# Nanobody design against a Mobiluncus AbiEi antitoxin domain

This site asks a binder to handle two kinds of chemistry at once. Acidic and polar side chains need partners to replace the water they lose on binding, while neighbouring aliphatic groups and a tryptophan need a close fit. The target is an AbiEi antitoxin C-terminal domain-containing protein from Mobiluncus, and the binder is a 121-residue nanobody. All structures and binding changes are computed predictions, not measurements.

Target sequence: MSGLDDLREIALDQHGFVTRGQAIAAGVTDADLSKMVSRDRIGRLVRGVYRVPGVAQTPWDAYHLPVLWTGETRACLSHETALEVWEVTESLPEVKHVTVGRGRRVRRSDGEGFVVHYQDLEPRERAWCQGLPVVVVSTALIQCVDYGVSTRVLKRAGELGLQRGLLTSTQHELFLSALAHRDGV

Starting binder: EVQLVESGGGVVQPGGSLRLSCAASGFTFRINGMSWVRQAPGKGPEWVSAIEAGGQNTYYADSVKGRFTISRDNSKNTLYLQMNSLRPEDTALYYCAKDFVYSGGGVIEISSQGTLVTVSS

Backbone model:
Amino acid sequence: MSGLDDLREIALDQHGFVTRGQAIAAGVTDADLSKMVSRDRIGRLVRGVYRVPGVAQTPWDAYHLPVLWTGETRACLSHETALEVWEVTESLPEVKHVTVGRGRRVRRSDGEGFVVHYQDLEPRERAWCQGLPVVVVSTALIQCVDYGVSTRVLKRAGELGLQRGLLTSTQHELFLSALAHRDGV
Amino acid sequence: EVQLVESGGGVVQPGGSLRLSCAASGFTFRINGMSWVRQAPGKGPEWVSAIEAGGQNTYYADSVKGRFTISRDNSKNTLYLQMNSLRPEDTALYYCAKDFVYSGGGVIEISSQGTLVTVSS
């Protein structure tokens, strides 16, 4: 079985993506990866993350990239990016946000367009949505308050979150209180 | 069809040891990272440990670090968890799972029956 066949199997379970770390662990060398890229058998999206063709693309594909790019096993989409994934915002900024644990250090220089946050998340703050690891809406809203996202965007997201059952009334009230405090009202 | 079959659970006194096994079939075991996940009665799943495909790096939840050791034998398609210095709070149903970049202590889909570990005096 070829190294490319091994990468295809991994990629089928991972939305068409494979990391360098996964490839190396499976016995595919850096030289093998370089040859596969130069021969157009796989695509390099950013340093250390590859796309293997033959897996159906979805509108959510781009959201996997910041998570995979960090190389962190507990990375979650967060802040405004989490609001995008939960579909509680019409704001779709180009910059994507990912949160990793405080004891981690992401040392990658080629992640332009990604913002890394350091926060220890409790299990209840993590979820899966659209096949993506993401913080729950209540956590995302508080993160966005602290990051300085506009009040108009956050009030709308909170309203939609409550309406769609993604927030309890208590969580919504706590968010509104945090937002008012930030804004000096 | 992915099949994961856990074994080695049982009843043990606090301070005791158990070794869990997970027999894998229906996928290429050697190229996949693997995890152990546990679920105590009435609680949600808790990630316990992970090991990379080649076995060179291992990861543990803080609650088990120093007491549990994950290992694998790629020639036998088998994953192991050596559990030492067991405590009552380790009582749970233990599952193995394919480990993806995304699954390091979050939500992991469990597709097996697991093996029960009960730690009681």
């Amino acid at each position: 079985m070829s190294g490319l066949d091994d990468l295809r199997e991994i990629a089928l379970d991972q939305h068409g993506f494979v990391t360098r770390g996964q490839a190396i662990a499976a016995g595919v060398t850096d030289a093998d990866l370089s040859k596969m890229v130069s021969r157009d058998r796989i695509g390099r999206l950013v340093r250390g993350v590859y796309r293997v063709p033959g897996v159906a693309q979805t509108p959510w594909d781009a959201y996997h990239l910041p998570v995979l790019w960090t190389g962190e096993t507990r990375a979650c989409l967060s802040h405004e990016t989490a609001l995008e994934v939960w579909e509680v915002t019409e704001s779709l900024p180009e910059v994507k946000h990912v949160t990793v644990g405080r004891g981690r250090r992401v040392r990658r220089s080629d992640g332009e367009g990604f913002v890394v946050h350091y926060q220890d998340l409790e299990p209840r703050e993590r979820a899966w949505c659209q096949g993506l690891p993401v913080v729950v809406v209540s956590t995302a809203l508080i993160q966005c308050v602290d990051y300085g996202v506009s009040t108009r965007v956050l009030k709308r997201a909170g309203e939609l979150g409550l309406q769609r059952g993604l927030l309890t009334s208590t969580q919504h009230e706590l968010f509104l209180s945090a937002l008012a405090h930030r804004d000096g009202v | 069809e992915v099949q994961l079959v856990e074994s080695g659970g049982g009843v043990v006194q606090p301070g005791g040891s158990l070794r869990l096994s997970c027999a894998a079939s229906g996928f290429t075991f050697r190229i996949n990272g693997m995890s152990w996940v546990r679920q105590a009665p009435g609680k949600g799943p808790e990630w316990v440990s992970a090991i990379e495909a080649g076995g060179q790096n291992t990861y543990y939840a803080d609650s088990v670090k120093g007491r549990f050791t994950i290992s694998r034998d790629n020639s036998k398609n088998t994953l192991y968890l050596q559990m030492n210095s067991l405590r009552p709070e380790d009582t749970a149903l233990y599952y193995c799972a394919k480990d993806f970049v995304y699954s390091g202590g979050g939500v992991i889909e469990i597709s097996s029956q697991g093996t029960l570990v009960t730690v009681s005096s």

Numbering runs sequentially along each chain and follows no antibody scheme. Every edit is to the binder, and each variant is built on and compared with the parent sequence, the best design so far.

## 1. I31L+E52S

Binder I31 nestles against target D6, E9, I10 and A26, while binder E52 grazes target A25. Adding I31L+E52S is expected to weaken binding.

The variant cannot be placed confidently on the target. Leucine's different branching may fit these helical residues less well, but E52S could also be responsible.

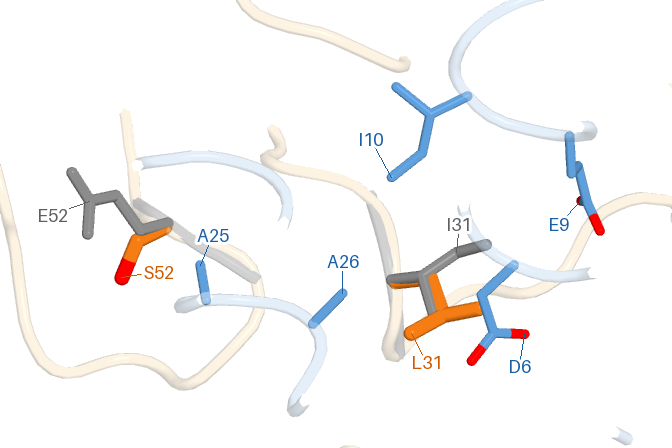
I31L+E52S laid onto the parent's pose near target D6, E9, I10, A25 and A26, with old side chains gray, new ones orange and target residues blue. Dashes in these pictures mark polar contacts in a single prediction; the discussion ignores those that don't recur across predictions.

## 2. G104S+V107M

Binder G104 makes a backbone hydrogen bond to target R74. Binder V107 makes one to target W128 and also rests against it. Set against the parent sequence, this variant's predicted binding is far superior.

S104 now meets target T73, and M107 spans target W128 and G131. Both hydrogen bonds disappear and binder W47 leaves target R74, while binder V101 gains packing against target Q14. The longer, flexible methionine may cover the tryptophan region better, though neither edit is isolated. Both carry forward.

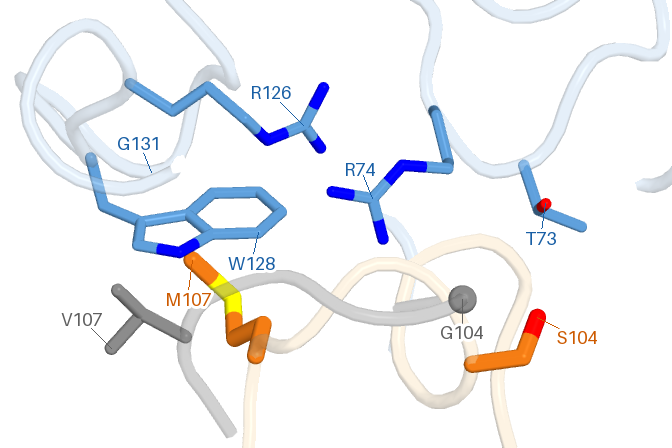
G104S+V107M beside target T73, R74, R126, W128 and G131.

## 3. F100R

Binder F100 lies against Q14, in a target loop. The F100R variant is predicted to bind less tightly than the parent sequence.

R100 contacts target D13 without forming a salt bridge. Binder V101 loses its backbone hydrogen bond and packing with target Q14, and binder M107 leaves target G131. In this background, those losses plausibly outweigh the new contact.

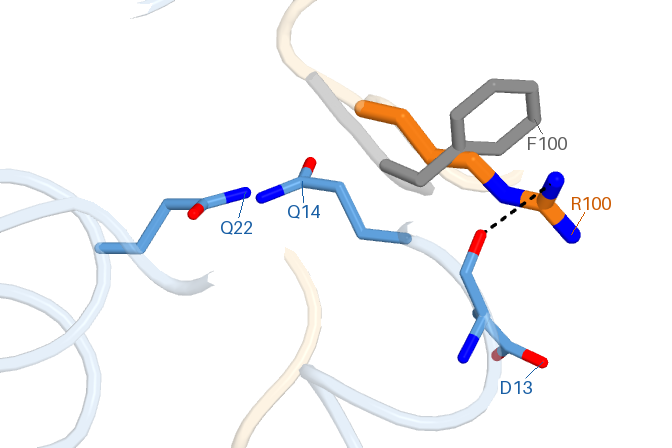
F100R beside target D13, Q14 and Q22.

## 4. T28R+V101L

Binder T28 hydrogen-bonds to target E9 through backbone and side chain. Binder V101 touches target Q14 and L68, with a backbone hydrogen bond to the former. With T28R+V101L, modelled binding suffers.

Both backbone bonds survive. R28 trades the hydroxyl's bond for salt bridges to target D6 and E9, and L101 additionally reaches target H64, but binder I31 loses target I10. The larger side chains may gain their contacts at the expense of the overall fit.

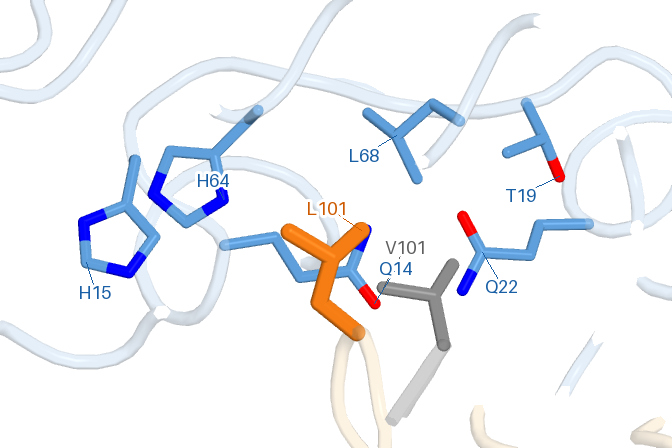
V101L among target Q14, T19, Q22, H64 and L68.

## 5. V101E+S104D

Binder V101 sits against target Q14 and L68, and binder S104 against target T73. After V101E+S104D, predicted binding deteriorates sharply.

No reliable pose emerges. Burying a carboxylate beside leucine is probably costly, and the site's acidic residues may repel either new charge.

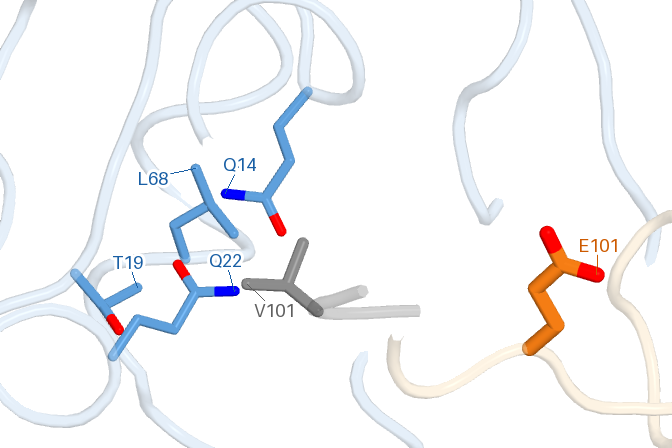
V101E laid onto the parent's pose near target Q14, T19, Q22 and L68.

## 6. S104R

Binder S104 leans on the target loop residue T73. The computed affinity of S104R comes out ahead of the parent sequence's.

R104 only brushes target T73, so direct contacts do not explain the gain. Longer-range attraction to the acidic site is one possibility. The edit carries forward.

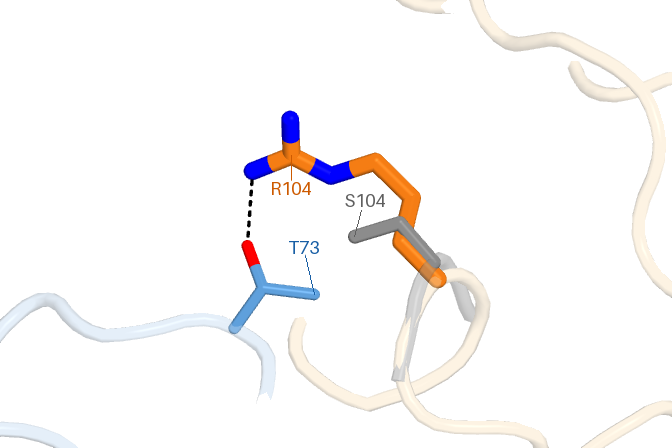
S104R beside target T73.

## 7. I31V+G106A

Binder I31 contacts target D6, E9, I10 and A26, while binder G106 skims target W128. Adding these edits is expected to make binding much weaker.

V31 retains only target D6 and A26, and A106 has no stable partner. Binder T28 packs against target E9 but loses its backbone bond there. Binder M107 exchanges target G131 for A127, and binder R104 settles onto target T73. Valine may underfill its space, although alanine could also distort the binder loop.

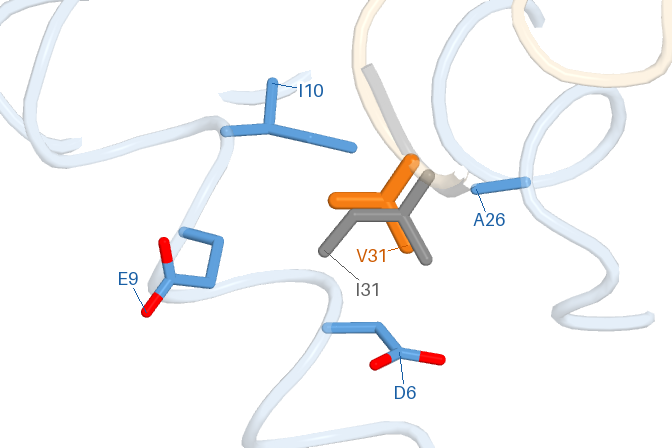
I31V among target D6, E9, I10 and A26.

## 8. I31K+Q56V

Binder I31 occupies the patch around target I10 and A26, and binder Q56 lightly touches target I24 and A25. Against the parent sequence, predicted binding is far inferior.

The pose is too uncertain to assign contacts. Despite the nearby acids, position 31 probably needs nonpolar packing that lysine supplies poorly. Q56V may contribute too.

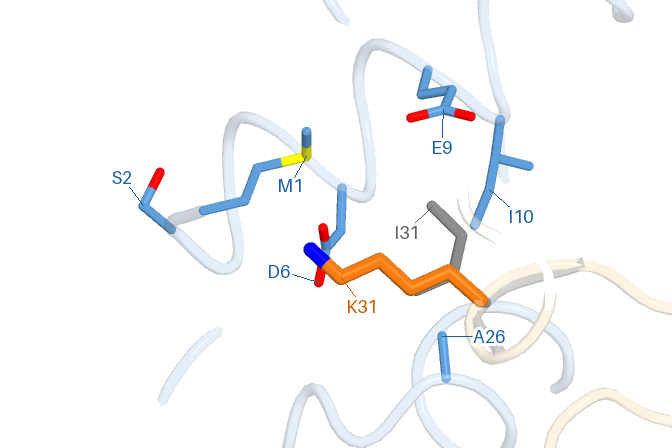
I31K laid onto the parent's pose near target D6, E9, I10 and A26.

## 9. A53F+Q56N

Binder A53 sits against target A25, with binder Q56 at the fringe of target I24 and A25. This variant is predicted to bind much less tightly than the parent sequence.

It has no dependable placement. A phenyl ring may be too large where a methyl group meets the target helix, though Q56N is not tested separately.

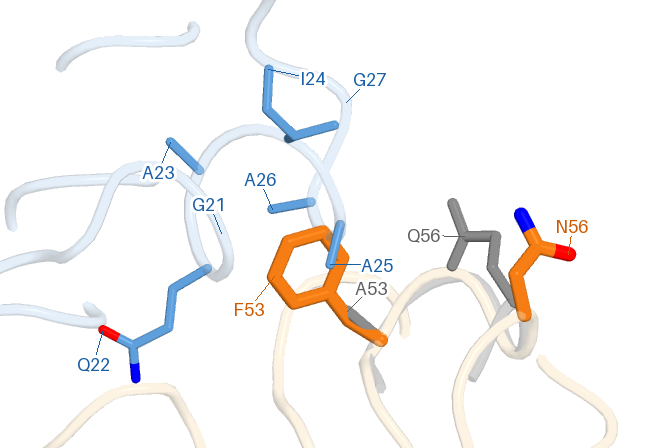
A53F+Q56N laid onto the parent's pose along target G21 to G27.

## 10. G54E

Binder G54 shares a backbone-to-backbone hydrogen bond with target A25. With G54E, modelled binding suffers badly.

This edit alone leaves the complex without a trustworthy pose. Glycine probably permits a close approach or backbone shape that glutamate cannot, and the negative charge may add to the cost.

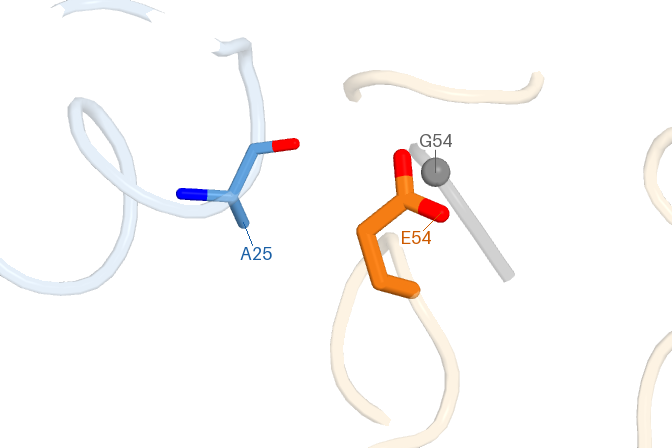
G54E beside target A25.

## 11. G106L+M107H

Binder G106 just reaches target W128, while binder M107 covers target W128 and G131. After these edits, predicted binding deteriorates greatly.

L106 and H107 keep the same contacts, and binder G105 gains a backbone hydrogen bond to target W128, so the contacts leave the loss unexplained. Loop strain or burial of the more polar histidine might be involved.

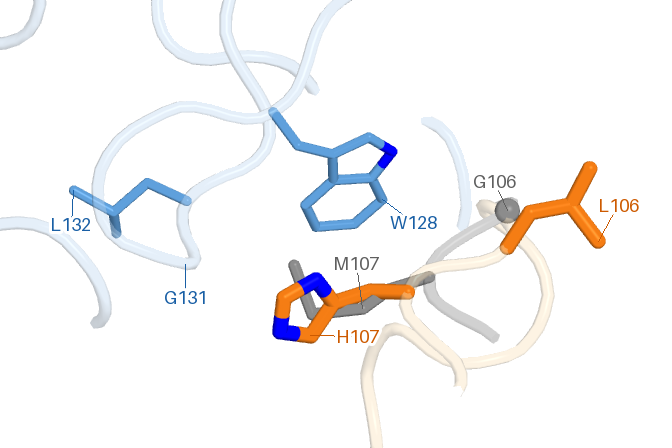
G106L+M107H beside target W128, G131 and L132.

## 12. I31Y+F100H

Binder I31 fits among target D6, E9, I10 and A26, and in this parent binder F100 rests on target D13. The variant's computed affinity comes out far behind.

No convincing arrangement is found. Tyrosine may overfill a space suited to isoleucine, but its effect cannot be separated from that of F100H.

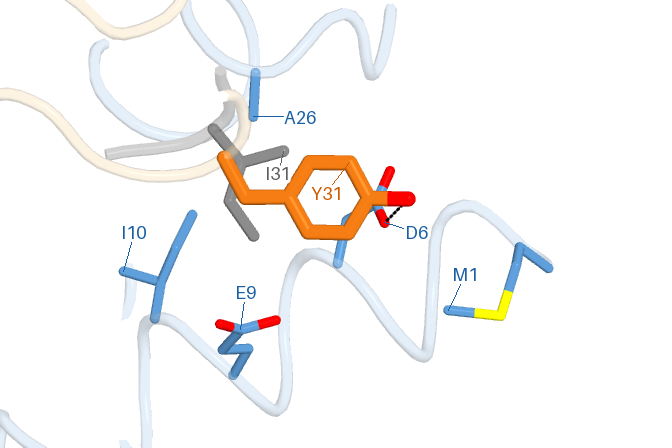
I31Y among target M1, D6, E9, I10 and A26.

## 13. R30S

Binder R30 forms a salt bridge with target D6. Adding R30S is expected to weaken binding severely.

The binder's position becomes uncertain. Short, neutral serine cannot replace the charge pair, which suggests that this bridge helps anchor the binder to the acidic helix.

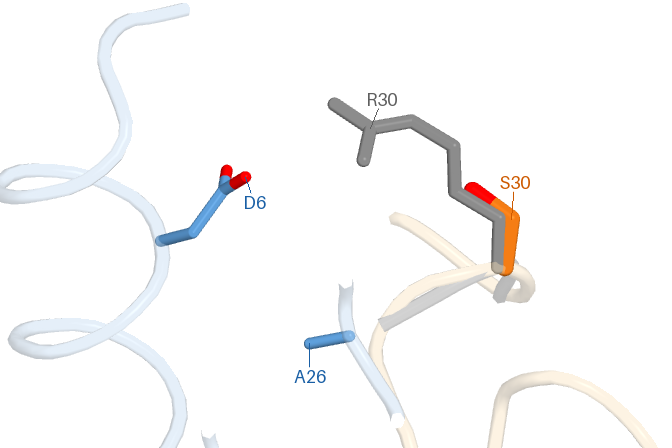
R30S laid onto the parent's pose near target D6 and A26.

## 14. F27Y+F100R

Binder F27 has marginal contact with target E9, and binder F100 lies against target D13. Compared with the parent sequence, this variant's predicted binding is superior.

Y27 remains peripheral, while R100 contacts both target D13 and Q14, a polar pair that plausibly suits arginine. F100R alone is unfavorable in variant 3, so the difference may come from Y27, the inherited R104 or their interplay with R100. Both edits carry forward.

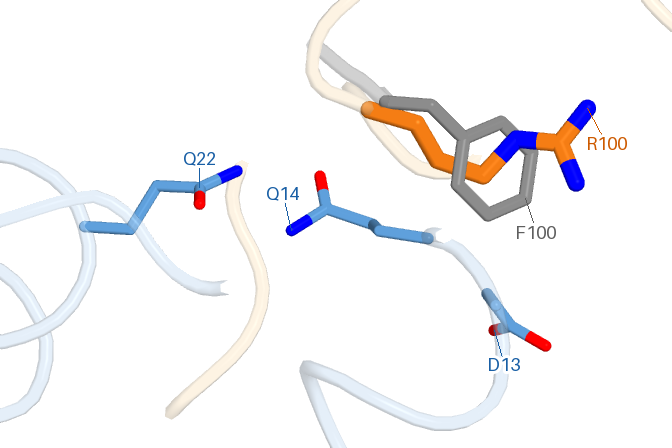
F100R with target D13, Q14 and Q22.

## 15. R104P

Binder R104 makes only glancing contact with target T73. The R104P variant is predicted to bind far less tightly than the parent sequence.

P104 packs against target T73, but binder R100 loses target D13 and Q14. Proline may reshape the binder loop, and it also removes a potentially useful charge.

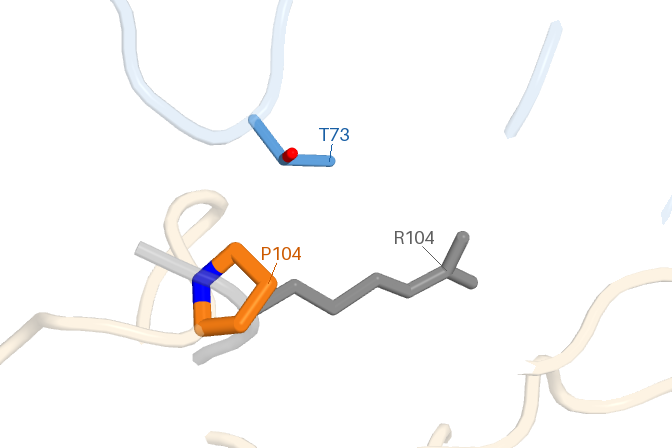
R104P beside target T73.

## What the target asks of a binder

The best design is variant 14, which carries F27Y+F100R+G104R+V107M relative to the start. Its interface is confidently modelled, and its predicted binding is far stronger than the starting binder's.

Final binder: EVQLVESGGGVVQPGGSLRLSCAASGYTFRINGMSWVRQAPGKGPEWVSAIEAGGQNTYYADSVKGRFTISRDNSKNTLYLQMNSLRPEDTALYYCAKDRVYSRGGMIEISSQGTLVTVSS

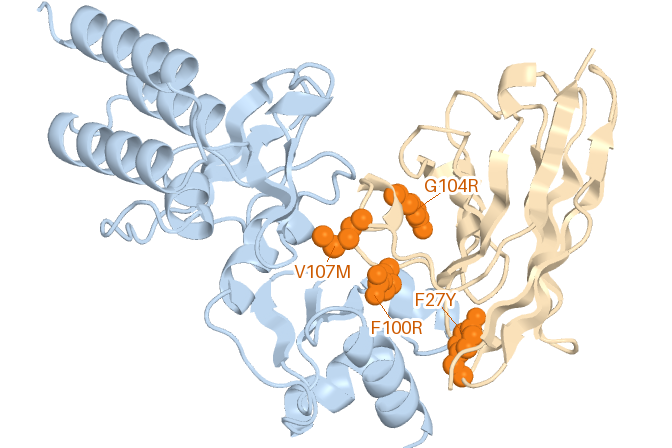
The whole final complex, with the target pale blue, the binder pale orange and side chains that differ from the start as orange spheres.

Along the acidic helix, the predictions favor well-placed polar partners: binder R30 and K98 form salt bridges to target D6 and D13, respectively, and binder T28 hydrogen-bonds to target E9. Nearby they favor isoleucine at binder position 31, where every replacement fares worse, though always alongside another edit. Small binder residues A53 and G54 suit the close approach to target A25.

In the binder's long loop, the favored design uses nonpolar and aromatic packing. V101 meets target Q14 and L68, and M107 covers target W128 and G131. Binder Y102, never varied, hydrogen-bonds to target H64 and packs against target H64, V67, L68, W128 and P133. Arginine is favored at binder position 104, and at 100 only in the tested combination with Y27 and R104.

The predictions argue most directly against removing binder R30, putting glutamate at 54 or putting proline at 104. Paired edits also caution against added acids in the long loop and extra bulk at 53 or 106. Additional contacts alone are a poor guide to predicted binding here, since they can come at the cost of existing ones.